# Designing a minibinder against Veillonella peptide deformylase

The binder covers a mixed surface on Veillonella peptide deformylase: glycine-rich loops with exposed backbone, strands carrying aromatic side chains, one face of a helix and several aspartates.

Target sequence: MAVLDIVKAGHPVLKKVAEPVDFVNKKLRQLLDDMAETMRVADGCGLAAPQVNVSQRIIVVDDGTGLQEFINPEIVKADGEQVGVEGCLSVPGYFGDVKRYQDIEVHYIDRHNKKKKLKAEGFLARIIQHEIDHLNGILFIEKVETAYKLKDENAVAMAEAEIVKEPAQA

Starting binder, a helical design of 84 residues: MSLIRRLLRNKKFYQKATEKLNKAKTNEDYVKFLEEFIEELKKIAKTPEDEKTIKELEEMLEKMKKGEAPNAEISAKALMAQLL

Computed backbone of the complex, before any changes:
Amino acid sequence: MAVLDIVKAGHPVLKKVAEPVDFVNKKLRQLLDDMAETMRVADGCGLAAPQVNVSQRIIVVDDGTGLQEFINPEIVKADGEQVGVEGCLSVPGYFGDVKRYQDIEVHYIDRHNKKKKLKAEGFLARIIQHEIDHLNGILFIEKVETAYKLKDENAVAMAEAEIVKEPAQA
Amino acid sequence: MSLIRRLLRNKKFYQKATEKLNKAKTNEDYVKFLEEFIEELKKIAKTPEDEKTIKELEEMLEKMKKGEAPNAEISAKALMAQLL
């Protein structure tokens, strides 16, 4: 397992619509393992393949209950709403409130090429929606009204932050 | 894994904290949120690094109570953002 470099906002791969995976082979399972290790080392709860410079529809998630892997994830049903604070490994030091669906149903393929369905709610639903947005070239900062930036992006917490507002841009 | 992230990965705690933060309206609400958050961190702290984190957070909170930076609302939100 390798720790991959995480690309940052401004890199063109983050604005692309990622390509579907035709078949999960040994090389792609290695990428899944590397993405999971990369997410774990970064203390993240989600990572999308575009964030490691791979324009494919692959995400990994760990909401605290264990690693979950989604290939070609598609939200087929969504309901309710929730508001919560998001950040992103590709937009370090930035955070803001984002509205998401409370309940989702996701269809996907697992690492063994098996079709799967998952009903998710709350935080898990938030993470999956955030990571699917990456597959469509959408950063969370595009969905906030107000963005905040820590003055020291390496700060742990309760550090000084300022209100920053990115111009609306796709 | 950092102390703060260990607490936030508790699904039950995360849900309750999110609900509290969404209901907060005044500076006093955010200060109380931060006080309670720190008390929960103390319950799970195990290492000297954990204790250092708590001390730093407590010092920052005392500055907020005196009207000094950082802003309590922004700080509460920054804590909750560390999972994504």

All structures and outcomes here come from computation, with nothing measured at the bench. Each round mutates the best design so far, called the incumbent, and is compared with it.

## Round 1: Leu83Met

Leu83, in the binder's C-terminal tail, touches target Cys45 and Phe123 and shares a backbone hydrogen bond with Cys45. Is Leu83Met harmful or helpful?

Result: Very helpful, by prediction. This becomes the incumbent.

Met83 keeps the hydrogen bond but lies against target Gly87, Cys88 and Leu89. Its neighbours Gln82 and Leu84 gain backbone bonds to target Gly87 and Gly46, respectively. The tail probably seats better, outweighing losses that include binder Arg5's salt bridge to target Asp43.

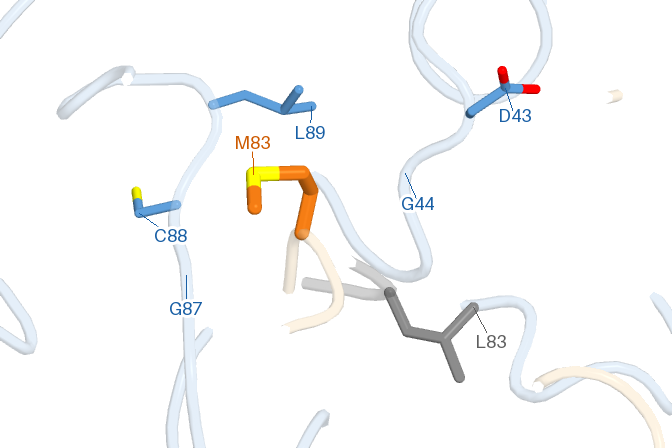
Leu83Met near target Asp43, Gly44 and Gly87 to Leu89, with the old side chain gray, the new one orange and target residues blue. Only one of the repeated predictions is pictured each time, with dashes for its possible hydrogen bonds; the description keeps to bonds found in a majority of the models.

## Round 2: Leu84Met

The binder's last residue, Leu84, nestles among target Cys45, Glu86, Phe123, Arg126, Ile127 and His130, with backbone bonds to Gly46 and Gly87. Does Leu84Met improve affinity?

Result: No, predicted affinity is steady. The incumbent stays.

Met84 touches the same residues, trading the Gly46 bond for backbone-mediated bonds to target Leu89 and His130. Either hydrophobic side chain seems to fill this pocket adequately.

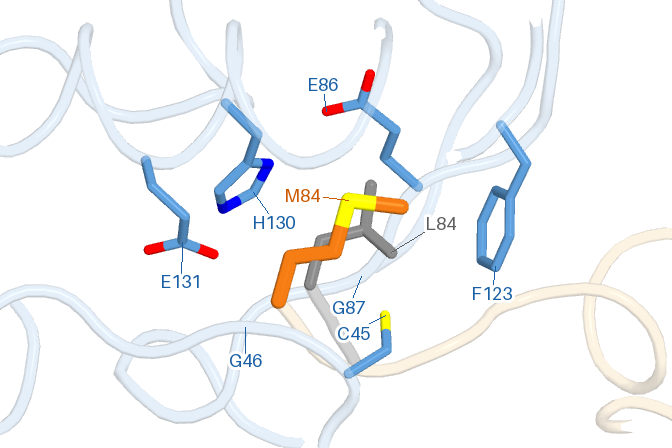
Leu84Met among target Cys45, Gly46, Glu86, Gly87, Phe123 and His130.

## Round 3: Met64Ser

Met64, in the binder's fourth helix, rests against target Met158. In which direction, if any, does Met64Ser move binding?

Result: No directional change is predicted, and Met64 is retained.

The small, polar serine makes no lasting contact with the target, suggesting that this hydrophobic contact contributes little.

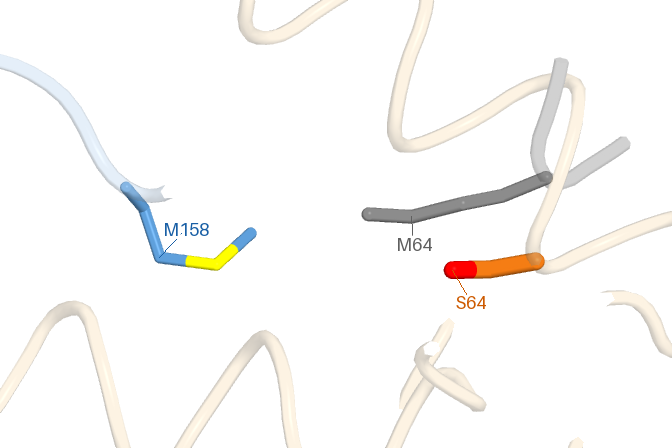
Met64Ser beside target Met158.

## Round 4: Ile74Met and Lys77Ile

In the binder's fifth helix, Ile74 touches target Phe95 and Tyr148, while Lys77 lies along target Val85 and Phe95 and forms a salt bridge with Asp97. What is the call on Ile74Met with Lys77Ile: keep, cut or indifferent?

Result: Cut; modelled binding worsens sharply.

Met74 leaves Phe95 and meets target Tyr148, Ala161 and Ile163. Ile77 touches Val85, Phe95 and Tyr148 but cannot pair with Asp97. Lysine offers both a greasy stem and a charged tip, so its loss is a plausible cause, although neither mutation is tested alone.

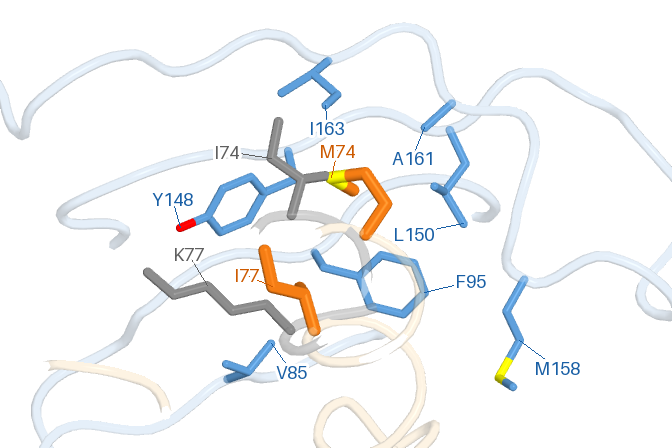
Ile74Met and Lys77Ile with target Val85, Phe95, Tyr148, Ala161 and Ile163.

## Round 5: Gln15Glu and Ser75Thr

Gln15, in the binder's second helix, has no stable target contact. Ser75, in the fifth, touches target Met158. Would Gln15Glu with Ser75Thr make the binder better?

Result: Probably, yes; predicted binding improves. The pair enters the incumbent.

Glu15 leans on target Phe123 and hydrogen-bonds to its backbone, while Thr75 only grazes Met158. Binder Lys11 now reaches target Asp63, and binder Leu57 and Met64 leave Met158. A carboxylate is a good acceptor for a backbone NH and may explain the gain, but the two mutations' effects cannot be separated.

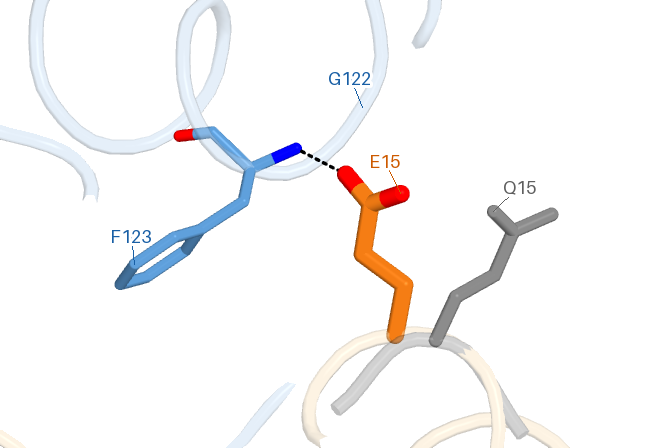
Gln15Glu beside target Gly122 and Phe123.

## Round 6: Leu84Met

In the new incumbent, binder Leu84 still fills its pocket, bonded to the backbone of target Gly46 and Gly87. Does Leu84Met leave binding unchanged here?

Result: Yes, computed binding is about the same. Leucine stays.

Met84 again exchanges the Gly46 bond for bonds to target Leu89 and His130, and this time loses touch with Phe123. The gains and losses apparently balance.

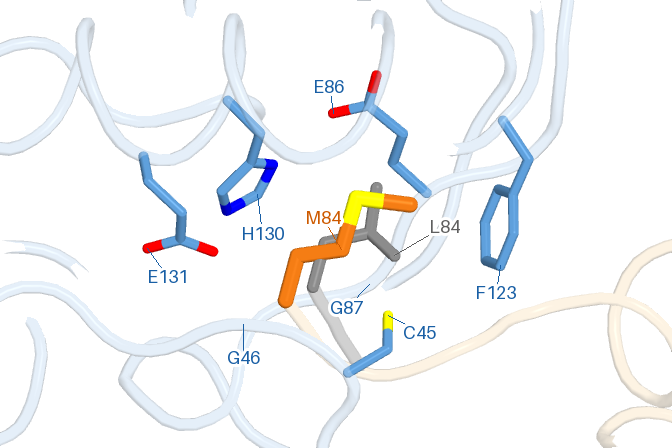
Leu84Met with target Cys45, Gly46, Glu86, Gly87, Phe123 and His130.

## Round 7: Ala76His and Leu84Met

Ala76, in the binder's fifth helix, makes no persistent target contact, while Leu84 sits against target Phe123, Ile127 and their neighbours. Is Ala76His with Leu84Met harmful or helpful?

Result: Very harmful, apparently, in the model. The pair is dropped.

Met84 behaves much as before, and His76 finds no target partner. Binder Glu15 slips off target Phe123, and binder Met83 off target Cys88. Since Leu84Met alone is neutral, suspicion falls on the histidine. Its bulk may disturb the binder's own packing, but the contacts do not establish this.

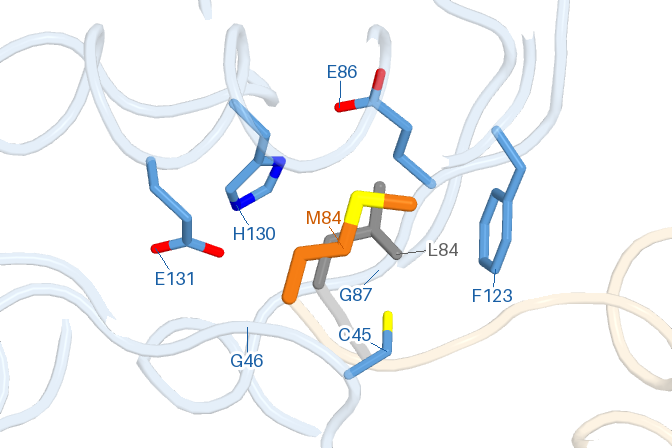
Leu84Met surrounded by target Cys45, Gly46, Glu86, Gly87, Phe123 and His130.

## Round 8: Thr18Leu and Gln82Ile

Thr18, in the binder's second helix, brushes target Val83 and Gly84. Gln82, in the tail, touches target Cys45 and Phe123 and bonds backbone to backbone with Gly87. Does Thr18Leu with Gln82Ile improve affinity?

Result: No, predicted affinity drops steeply. The incumbent stands.

Leu18 rests on target Gly84, and Ile82 keeps its Gly87 and Phe123 contacts but loses Cys45. Binder Glu15 lets go of Phe123 entirely, and binder Lys11 leaves target Asp63. The added hydrophobic bulk may displace the second helix, though neither mutation can be singled out.

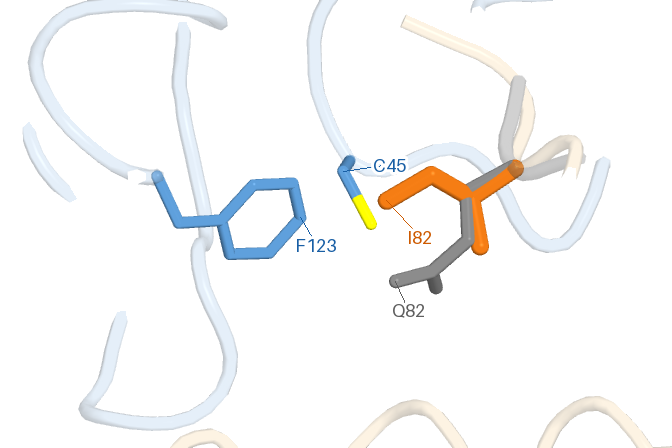
Gln82Ile beside target Cys45 and Phe123.

## Round 9: Thr18Asn

Binder Thr18 only skims the target strand at Val83 and Gly84. Which way, if any, does Thr18Asn shift binding?

Result: Neither way, by prediction. Threonine stays.

Asn18 hydrogen-bonds to the backbone of target Val83. The new bond may merely replace one with water, giving little net benefit.

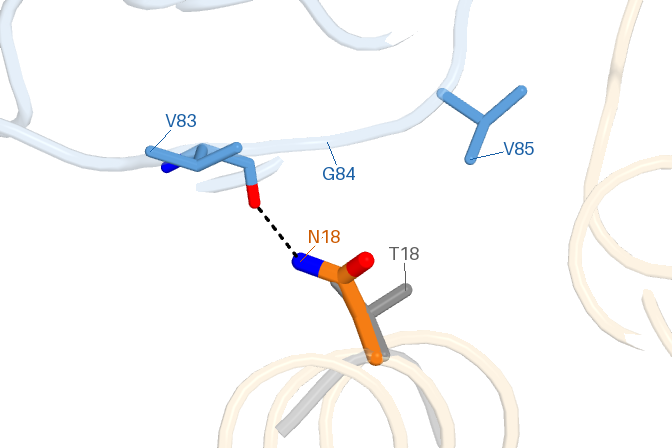
Thr18Asn along target Val83, Gly84 and Val85.

## Round 10: Met60Ala and Leu84Met

Met60, in the binder's fourth helix, touches target Ala159, and Leu84 occupies the pocket beside target Ile127 and His130. Keep, cut or indifferent on Met60Ala with Leu84Met?

Result: Indifferent; modelled binding is flat. Neither is carried forward.

Ala60 touches target Met158 instead, while Met84 bonds to the backbone of target Gly87 and Leu89. As Leu84Met alone is neutral, a long side chain at binder position 60 seems dispensable.

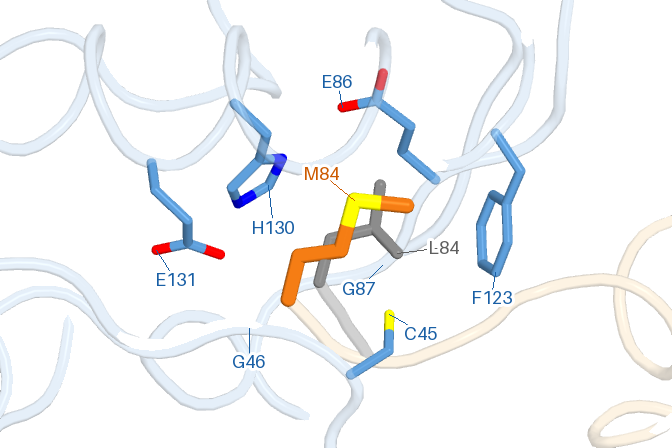
Leu84Met amid target Cys45, Gly46, Glu86, Gly87, Phe123 and His130.

## Round 11: Met83Glu

Binder Met83 lies along target Gly87, Cys88 and Leu89, with its backbone bonded to Cys45. Would Met83Glu make the binder better?

Result: Probably not; predicted binding looks unchanged. Methionine stays.

Glu83 preserves the Cys45 bond and Leu89 contact and adds a hydrogen bond to the Cys88 backbone. That polar partner may offset the cost of placing a charge here.

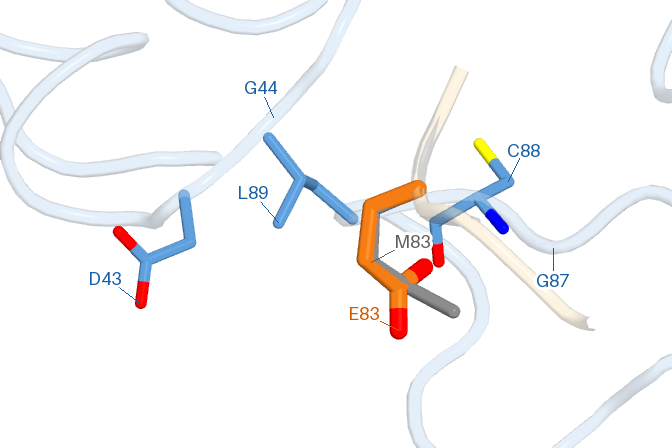
Met83Glu near target Asp43, Gly44, Gly87, Cys88 and Leu89.

## Round 12: Ala78Val

Ala78, in the binder's fifth helix, sits against target Phe95 and Met158. Does Ala78Val leave binding unchanged?

Result: No, computed binding goes down. Alanine is retained.

Val78 touches target Phe95 and Leu150 and leaves Met158, while binder Lys77 loses contact with Phe95. The branched side chain probably crowds a close fit, and valine also suits a helix less well than alanine does.

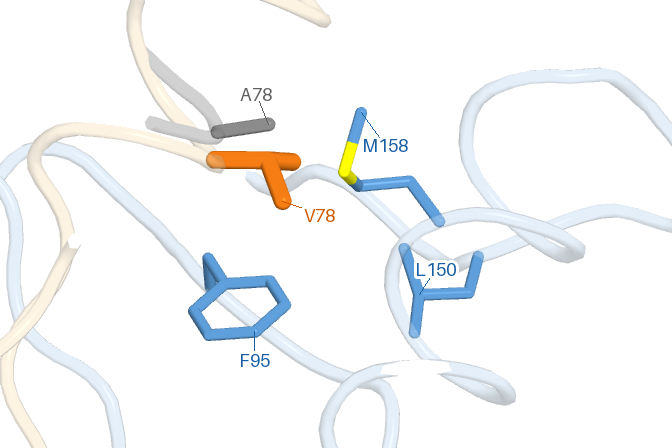
Ala78Val with target Phe95, Leu150 and Met158.

## Round 13: Ala81Ile and Met83Pro

In the binder's tail, Ala81 touches target Phe95, and Met83 runs along target Gly87 to Leu89. Is Ala81Ile with Met83Pro harmful or helpful?

Result: Neither, apparently, in the prediction. The incumbent remains.

Ile81 still meets Phe95. Pro83 touches target Gly44 and Leu89 and keeps the Cys45 backbone bond, although binder Gln82 loses its bond to Gly87. Both positions may be tolerant, or the two effects may cancel.

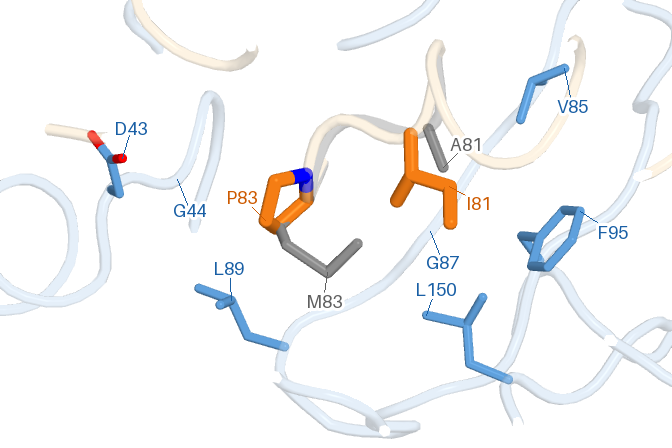
Ala81Ile and Met83Pro with target Gly44, Val85, Gly87, Leu89 and Phe95.

## Round 14: Arg5Lys

Arg5, in the binder's first helix, makes only glancing contact with target Asp43. Does Arg5Lys improve affinity?

Result: No, predicted affinity falls sharply. Arginine stays.

Lys5 rests against Asp43 and forms a salt bridge with it, which would ordinarily look favorable. The contacts do not explain the loss.

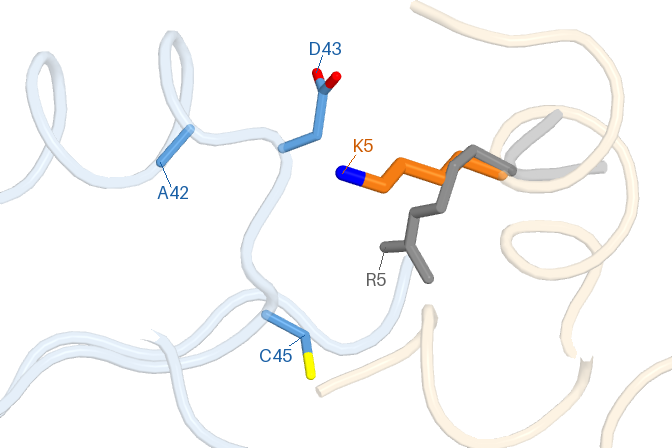
Arg5Lys near target Ala42, Asp43 and Cys45.

## Round 15: Met83Gln

Binder Met83 contacts target Gly87, Cys88 and Leu89 and holds the Cys45 backbone. In which direction, if any, does Met83Gln move binding?

Result: No directional change is expected. The incumbent holds.

Gln83 keeps the Cys45 bond, touches Gly87 and Leu89, and hydrogen-bonds to the Cys88 backbone. Binder Arg9 and Glu15 lose their hydrogen bonds to target Asp62 and Phe123, respectively. Met, Glu, Gln and Pro all reach Leu89, which the original leucine does not, so placement may matter more here than polarity.

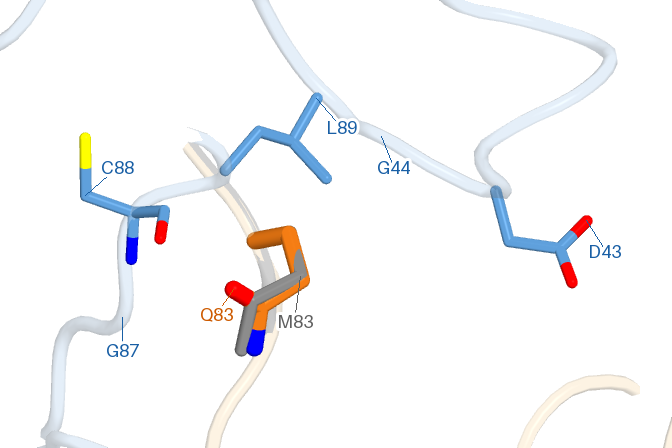
Met83Gln near target Asp43, Gly44, Gly87, Cys88 and Leu89.

## What this target wants

The best design is the incumbent from round 5, carrying Gln15Glu, Ser75Thr and Leu83Met. It is predicted to bind far better than the start, with a confidently modelled interface.

Final binder: MSLIRRLLRNKKFYEKATEKLNKAKTNEDYVKFLEEFIEELKKIAKTPEDEKTIKELEEMLEKMKKGEAPNAEITAKALMAQML

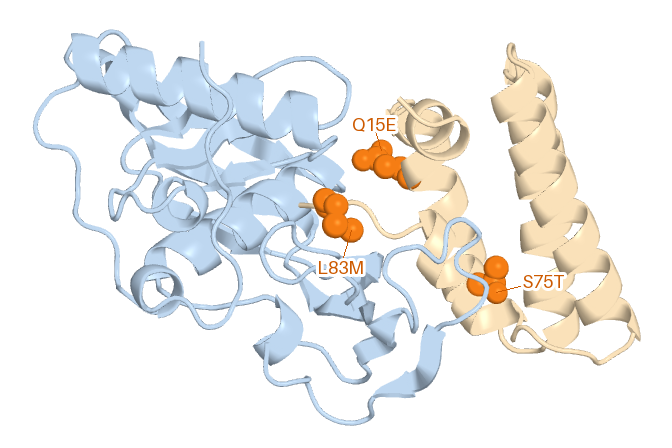
The whole final complex, with the target pale blue, the binder pale orange and the side chains that differ from the start as orange spheres.

The predictions favor a binder tail, residues 82 to 84, that bonds to the backbone of target Cys45, Gly46 and Gly87. Binder position 83 does best when it reaches target Leu89: methionine serves, glutamate and glutamine match it, and leucine falls well short. Position 84 takes leucine or methionine in the pocket by target Ile127 and His130.

Against target Phe95 and Tyr148, the predictions favor keeping the binder's Ile74, a small Ala78, and Lys77 paired with target Asp97. They also favor Glu15, beside target Phe123, together with Thr75, and retaining Arg5. Long side chains at binder positions 60 and 64 appear optional.

The changes to avoid, by prediction, are valine at binder position 78, lysine at 5, probably histidine at 76, and the pairs Ile74Met with Lys77Ile and Thr18Leu with Gln82Ile. An extra hydrogen bond or salt bridge does not by itself ensure better predicted binding.